Side-chain swaps in a nanobody against lysophospholipase-like protein 1

The target was lysophospholipase-like protein 1, a member of the alpha/beta hydrolase family. Its site consisted mostly of loops, with some helix and strand residues, and mixed acidic side chains with nonpolar patches. Every binding effect described here, like every structure, was predicted by computer rather than measured.

Target sequence: MRTALPARGRPCAGAMGALWARRGRGVAGMAAIRRSVVSPSGRHTASLIFLHGSGDTGQGVRTWIKRILNQDMAFQHIKVIYPTAPARPYTPMNGATSTVWFDRYKICNDCPEHIESIDSMCQGLTDLINNEMKNGITKDRILIGGFSMGGGMAMHLAYRFHQDLAGVFALSSFLNKDSAVYEALKRNESVLPELFQCHGTADELVLYSWGEETNKMLKSLGVPTSLHTFPNLNHELNRTEIEELKTWILKKLPIEAEKSNE

Starting nanobody: EVQLVESGGGLVQPGGSLRLSCAASGFISDAYAISWVRQAPGKGLEWIGRIWFSGSTKYNPSLQSLVTISRDNSKNTLYLQMNSLRAEDTATYYCARYDVRIDEFDYWGQGTTVTVSS

The two are predicted to dock like this:
């Protein structure tokens, strides 16, 4: 049974592989994260979790990507999962309900994180990862990432709780200067998943300098990463960025030969 | 539902100041910015500037010394402060929501009219 506690004790891949059963079982709120899914056209051997920005939905970001590409982002072997954040009160909106992964005090990088809501959502998204593992997908065949707040959420989930994921991507995203991600990484000696990070220089909502500071800090703490800069791109996605992301996804999650000796 | 409602227009003398309000409801997303746009009688639309939920702003360079856009998130209200008003600032003033995901202004207010005359 379980008492796996997020954030406690064992952050690395081998320590977490064995368990889960019983605490907080199946409650409607967290166990019911809805998702939009693009199925692989062939055998499912890898999974990608794509987290939307604040106030959006899984279907919303999927439709956006489809508009950019003129088709869904789809793969022969990768299931693409677009979850929707459960709606919750959001402090920057004076407590109004919004589909956000976590609360924050204001939209800036120089204030404290709202760590309780971040950790609560990490528990919910861990259930999503565990569901993929129940279907035969090992963590080193799972990528997670997102746009804006979704990229911040992905960095928390991966670097604090699932350092054995195949990789992380963050598009127009940032971490606060005092982020718990940085504290988790300061004593880490394990190999860390690569971060694919993109940011537009004309981003008026999430300043390019916030993304740049995030990348520099993560790199200084041992994350393999590079920052892909897009001149004149605002708080938005474009085709070049998404095509580069697709190339990186295939590099991290290559098609595998069928298992022999099964 | 998304609603944008402007208010605060009226008659003002040349050299005067006026603050317009835009009550905005029904949207909370980092995909949206709100613009102020004006239309003088018999003229086309002129973009004044925009503001993101965070408070970050950008202005039409020809107007930026004359206007300030701000927001009060506790009231879901945006403001356009206009100073040193002249007759050519007579127009209907709109707030409009820009959605980056579709590259369009998808909701407009009904407008509020400012008349600058002596």

Residues were numbered sequentially along each chain, not by an antibody scheme. Of the binder's three variable loops, CDR1 initially lay against target Ser54, Gly55 and Met93, CDR2 around target Ile107, Glu204 and Leu205, and CDR3 against target Asp56, Trp64 and Arg67. Each mutant was made from and compared with the parent, meaning the best design so far.

1. Binder serine 29, in CDR1, was changed to alanine. The serine had hydrogen-bonded to the backbone of target Ser54 and touched target Gly55. The mutant ranked worse than the parent. It could not be placed reliably on the target, but losing the hydroxyl, and with it the hydrogen bond, was a plausible cause.

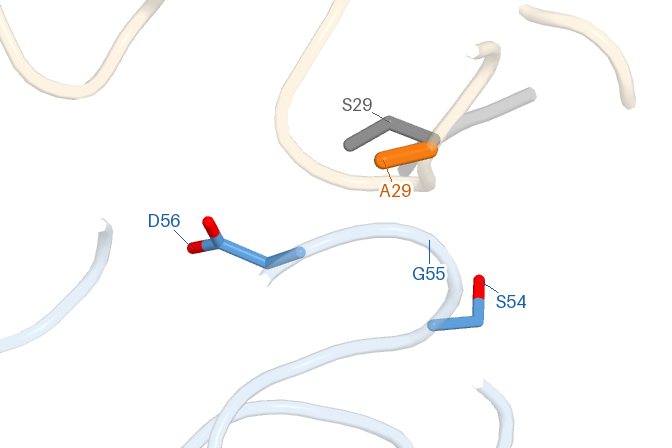
Binder serine 29 to alanine, with the old side chain in gray, the new one in orange, and target Ser54, Gly55 and Asp56 in blue. These views use one predicted model apiece and draw its polar contacts as dashes; the description keeps to bonds found in a majority of the models.

2. The swap of binder serine 56 to tyrosine altered a CDR2 residue that had hydrogen-bonded to the backbone of target Glu204. Predicted affinity fell sharply. No dependable structure emerged, though the large ring probably could not fit where serine had approached the target's main chain.

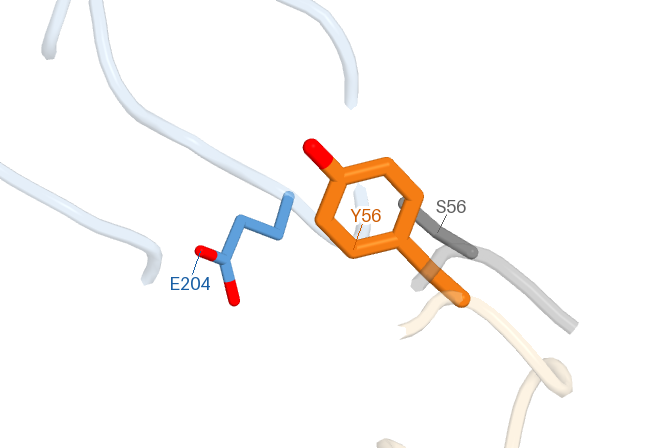
Binder serine 56 to tyrosine, beside target Glu204.

3. In CDR3, binder valine 100, which had rested against target Trp64 and Glu236, was changed to isoleucine. This was predicted to destabilize the complex. The mutant's placement was uncertain, so contacts could not explain the cost of the extra carbon in this parent.

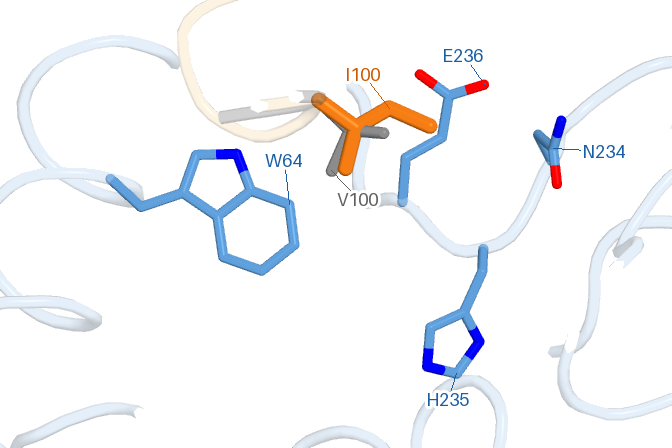
Binder valine 100 to isoleucine, with target Trp64, Asn234, His235 and Glu236.

4. Two binder swaps came together, serine 56 to threonine and aspartate 103 to serine. Ser56 had bonded to the backbone of target Glu204, while Asp103, in CDR3, had no lasting partner on the target. The mutant ranked better and became the parent. Thr56 kept the hydrogen bond and added packing against Glu204, while Ser103 also lacked a lasting partner. The binder shifted, and its Trp52 lost contact with target His235. Either the added methyl group or the removal of a negative charge near a partly acidic site might have helped.

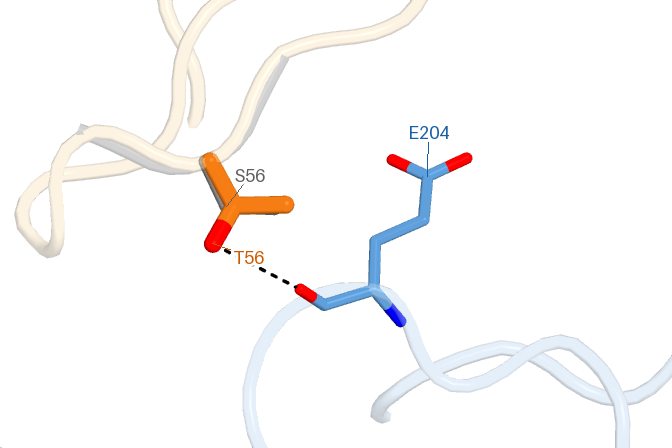
Binder serine 56 to threonine beside target Glu204, with the old binder laid onto the new pose.

5. Binder lysine 58, a CDR2 residue lying against target Glu204, was changed to tyrosine. The result ranked far worse. Its binding geometry was unresolved, but a rigid, neutral ring was probably a poor substitute for a flexible, positive side chain next to a carboxylate.

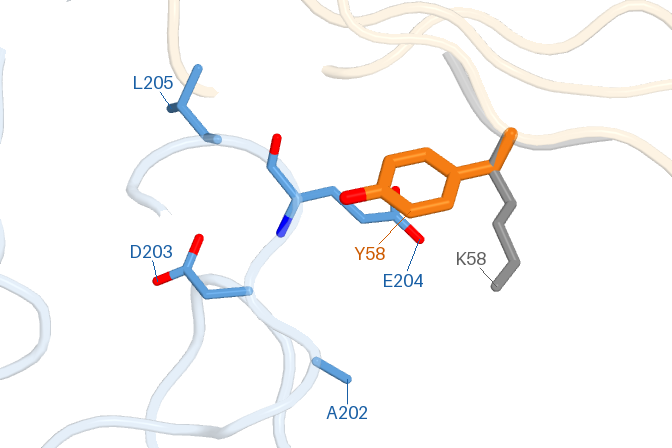
Binder lysine 58 to tyrosine, laid onto the earlier design's pose, with target Ala202, Asp203, Glu204 and Leu205.

6. Binder alanine 31, in CDR1, was changed to proline. The alanine had made no consistent contact with the target. Predicted affinity rose, and the swap was carried forward. Pro31 sat against target Gly55, and the binder moved so that its Ser29 met target Met93, its Thr56 met target Leu205, and its Lys58 hydrogen-bonded to the backbone of target Ala202. Proline restricts the backbone, so it may have held the loop in a useful shape as well as adding contact.

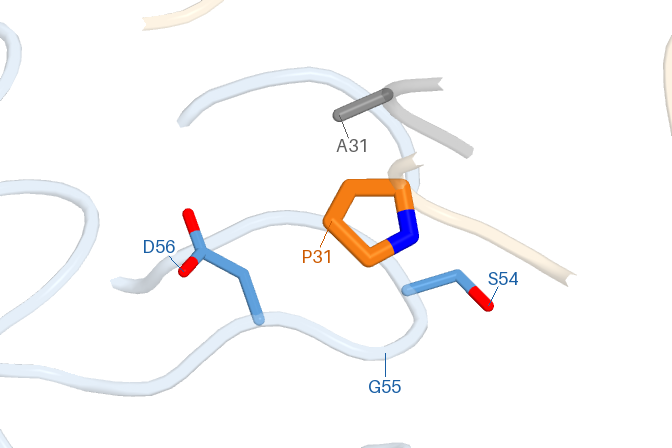
Binder alanine 31 to proline, near target Ser54, Gly55 and Asp56.

7. The swap of binder arginine 101 to leucine replaced a CDR3 residue that had formed a salt bridge with target Asp56 and leaned on target Trp64. It was predicted to destabilize the complex greatly. No trustworthy pose was found. Leucine could offer nonpolar surface but nothing to pair with the aspartate, which likely mattered.

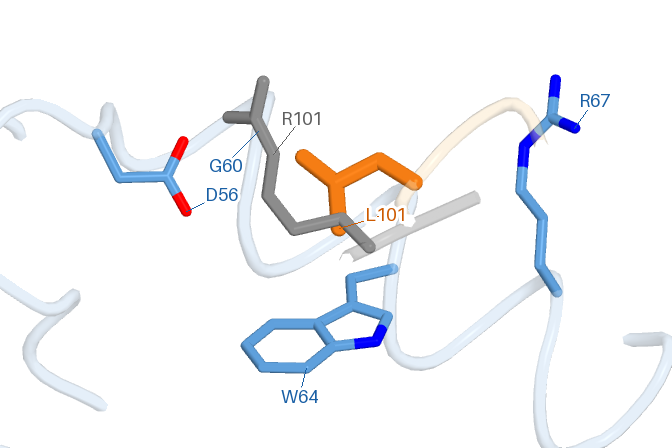
Binder arginine 101 to leucine, with target Asp56, Gly60, Trp64 and Arg67.

8. Binder lysine 58 was changed to threonine. In this parent, the lysine had lain along target Glu204 and hydrogen-bonded to target Asn234 and the backbone of target Ala202. Predicted affinity fell steeply. The new contacts were uncertain, but threonine was probably too short to reach those partners and, like tyrosine, lacked the positive charge.

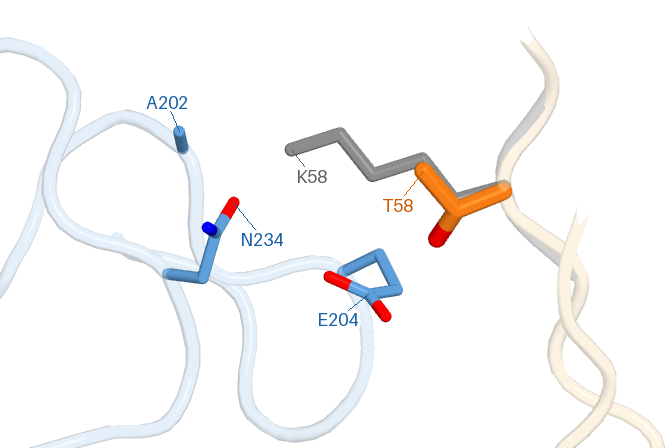
Binder lysine 58 to threonine, laid onto the earlier design's pose, with target Ala202, Glu204 and Asn234.

9. Binder isoleucine 102, in CDR3, was changed to valine. It had pressed against target Arg67 and hydrogen-bonded to it through its own backbone. The mutant ranked worse. Val102 kept both interactions in a shifted pose, so the contacts gave no clear explanation, although the smaller side chain may have covered less of the arginine.

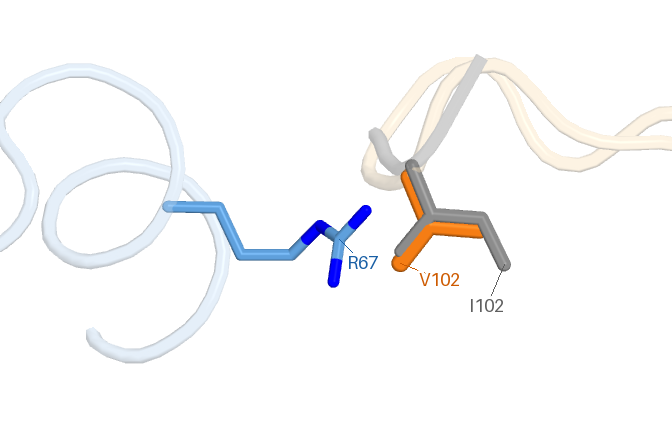
Binder isoleucine 102 to valine beside target Arg67, with the old binder laid onto the new pose.

10. This mutant combined binder aspartate 30 to glycine with arginine 101 to glutamine. Asp30 had hydrogen-bonded to target Ser54, and Arg101 had paired with target Asp56 while touching target Trp64. Together the swaps ranked far worse. Gly30 only grazed target Ser54 and Gly55. Gln101 stayed on Trp64, traded the salt bridge for a hydrogen bond and bonded through its backbone to target Arg67. The binder shifted, bringing its Phe53 to target Ile107 but losing the contacts its residues 31, 56 and 58 had gained in mutant 6. A looser CDR1, the missing charge pair, or both could have been responsible.

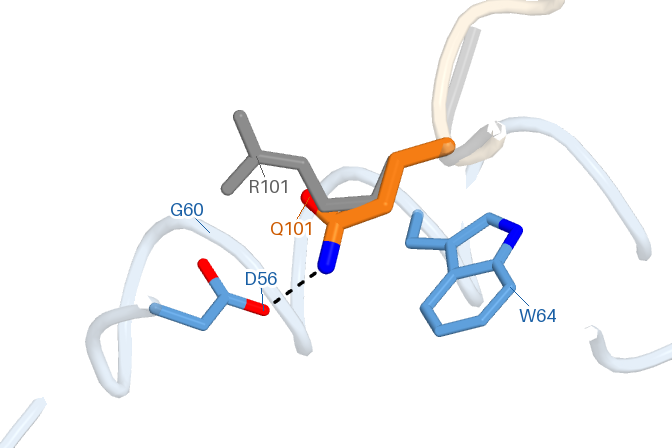
Binder arginine 101 to glutamine, with target Asp56, Gly60 and Trp64.

11. Binder arginine 50, which had formed a salt bridge from CDR2 to target Glu204, was changed to lysine. A large fall in predicted affinity followed, and the binder's position was left unclear. Since the charge was preserved, the glutamate seemed to need arginine's longer reach or its flat, hydrogen-bonding guanidinium group.

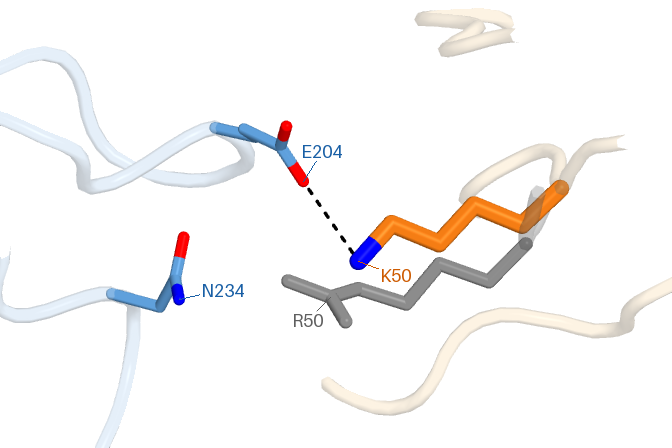
Binder arginine 50 to lysine, with target Glu204 and Asn234.

12. Binder isoleucine 102, the neighbor of target Arg67, was changed to glutamate. The swap was predicted to destabilize the complex severely. Opposite charges might have attracted, but no reliable structure showed such a pairing. Taken with the valine result, this suggested that the position depended on nonpolar bulk.

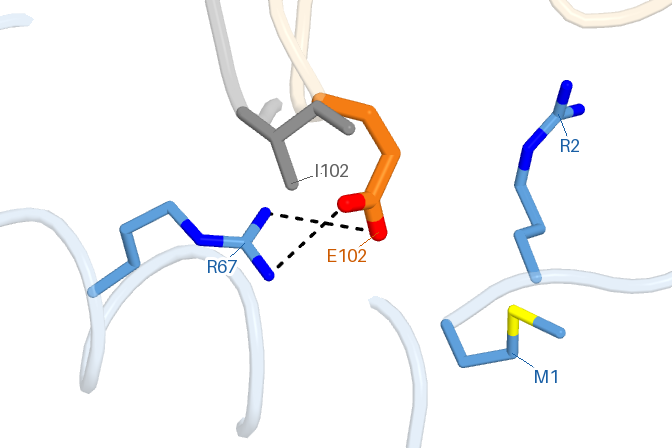
Binder isoleucine 102 to glutamate, with target Met1, Arg2 and Arg67.

13. Binder serine 29, by then resting on target Met93, was changed to threonine. The mutant ranked far worse. Thr29 still touched Met93, and the contacts did not account for so large a loss. A side chain branched close to the backbone may have strained CDR1.

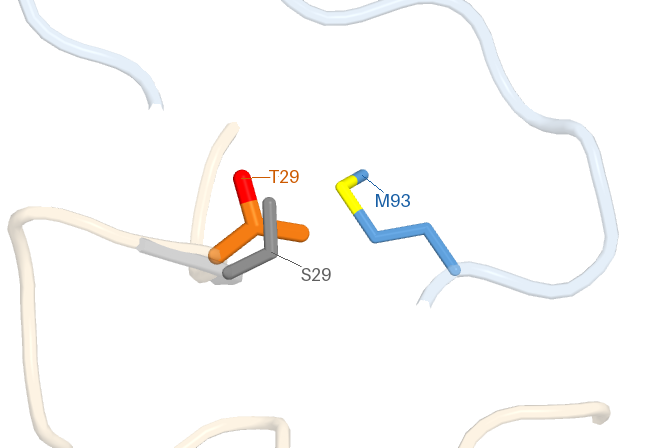
Binder serine 29 to threonine, beside target Met93.

14. The swap of binder threonine 56 to serine restored the starting residue. In this parent, the threonine had touched target Glu204 and Leu205 without its earlier hydrogen bond. Predicted affinity rose, making this mutant the parent. Ser56 kept both contacts and regained the bond to the Glu204 backbone, perhaps because its hydroxyl could orient more freely. Elsewhere, binder Phe27 reached target Met93, and binder Asp30 lost its hydrogen bond to target Ser54. The result hinted that Ser103 had supplied the gain in mutant 4, but Pro31 had since altered the setting.

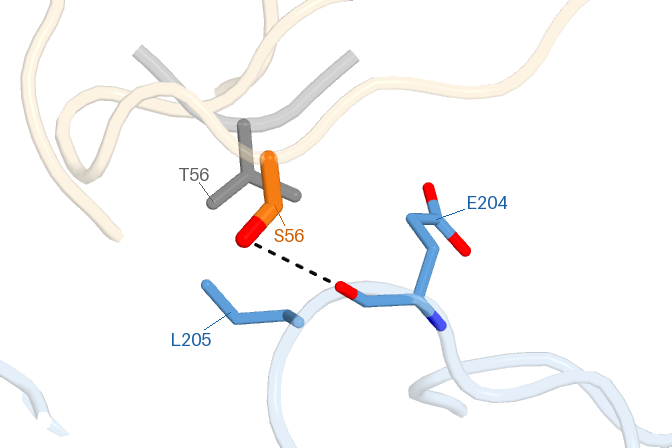
Binder threonine 56 to serine, with target Glu204 and Leu205.

15. Binder phenylalanine 53 to isoleucine was paired with valine 100 to isoleucine. Phe53 had lain on target Pro92 and Met93, and Val100 on target Trp64 and Glu236. The pair was predicted to stabilize the complex, and both swaps were kept. Ile53 only brushed target Pro92, Met93 and Ile107, whereas Ile100 nestled among target Trp64, Phe147 and His235. Those rings plausibly suited a larger aliphatic side chain. However, Ile100 alone had ranked worse in mutant 3, so any benefit presumably depended on Ile53 or earlier swaps, and neither new residue could be credited separately.

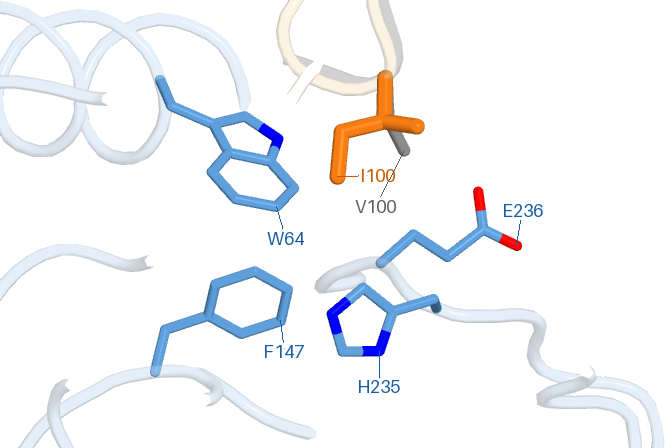
Binder valine 100 to isoleucine, with target Trp64, Phe147, His235 and Glu236.

16. Binder proline 31 to tyrosine came with isoleucine 100 to tyrosine. Pro31 had touched target Gly55, and Ile100 target Trp64, Phe147 and His235. Predicted affinity was essentially unchanged, and the parent was retained. Tyr31 hydrogen-bonded to target Asp56, while Tyr100 lay against target Asn234 and Glu236. In the shifted pose, binder Ile28 took over target Met93 from binder Phe27 and Ser29, and binder Ser56 lost its packing against target Glu204. The gains and losses may have roughly cancelled.

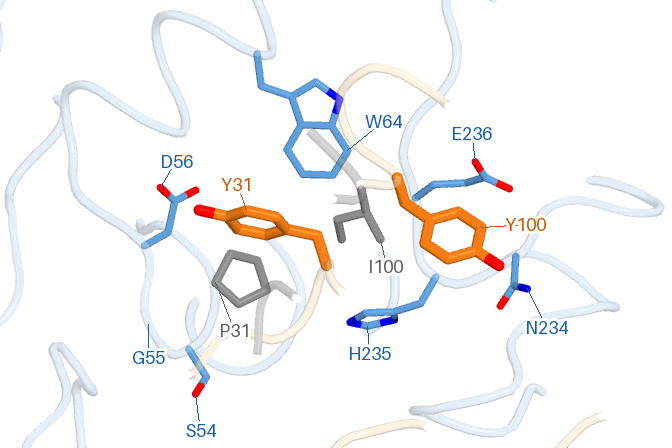
Binder proline 31 to tyrosine and isoleucine 100 to tyrosine, with target residues including Gly55, Asp56, Trp64, Asn234 and Glu236.

17. Binder serine 54, a CDR2 residue touching target Ile107, was changed to asparagine. This mutant ranked far worse. Asn54 kept that contact and hydrogen-bonded to the backbone of target Leu205, and binder Asp30 and Asn73 also gained hydrogen bonds. Yet the binder shifted, so that its Lys58 lost the bond to target Ala202 and a salt bridge with target Glu204, and its Ser56 lost packing against that glutamate. The new bonds apparently did not repay the disturbance around Glu204.

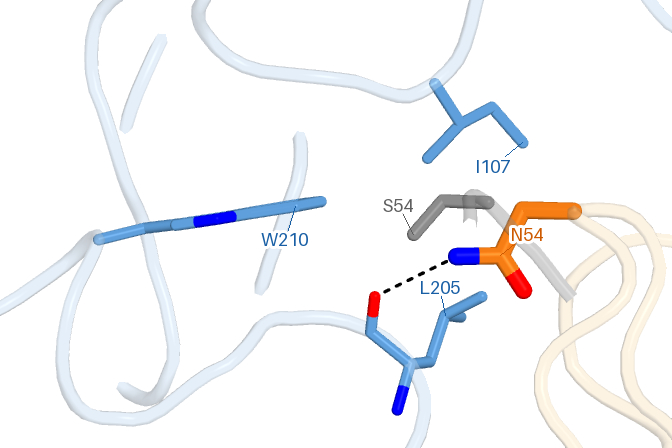
Binder serine 54 to asparagine, with target Ile107, Leu205 and Trp210.

The best design was mutant 15, which ranked far better than the start and had a confidently predicted interface. It carried alanine 31 to proline, phenylalanine 53 to isoleucine, valine 100 to isoleucine and aspartate 103 to serine.

Final nanobody: EVQLVESGGGLVQPGGSLRLSCAASGFISDPYAISWVRQAPGKGLEWIGRIWISGSTKYNPSLQSLVTISRDNSKNTLYLQMNSLRAEDTATYYCARYDIRISEFDYWGQGTTVTVSS

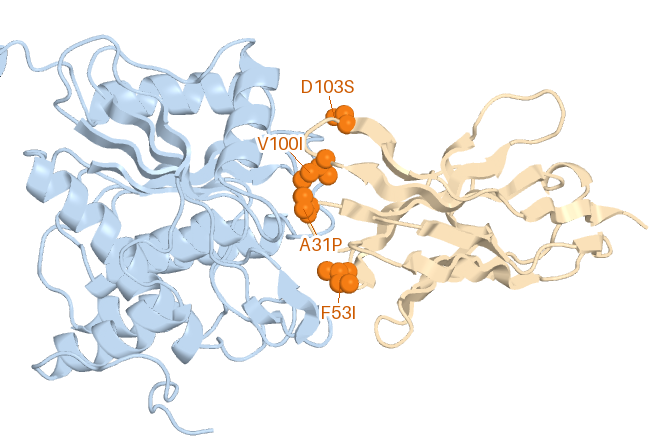
The whole final complex, with the target in pale blue, the binder in pale orange and the side chains that differ from the start as orange spheres.

The predictions favored a binder that surrounded target Glu204 with closely fitted CDR2 partners: arginine at 50, a small serine at 56 and a long, positive lysine at 58, along with Trp52, which was never varied. In CDR3 they favored arginine at 101 for target Asp56 and Trp64, and isoleucine at 102 against target Arg67. In CDR1 they preferred serine at 29 beside target Met93, and proline over alanine at 31 beside target Gly55. Isoleucine at binder 100 suited the target's aromatic patch only in the company of other swaps, and tyrosines at 31 and 100 were tolerated as a pair.

The predictions argued against removing the positive charge at binder 58 or 101, placing a ring at 56, enlarging Ser54, or making 102 smaller or acidic. Even conservative swaps, lysine at 50 and threonine at 29, carried large predicted costs, so this site appeared to demand side-chain shape and reach as much as charge.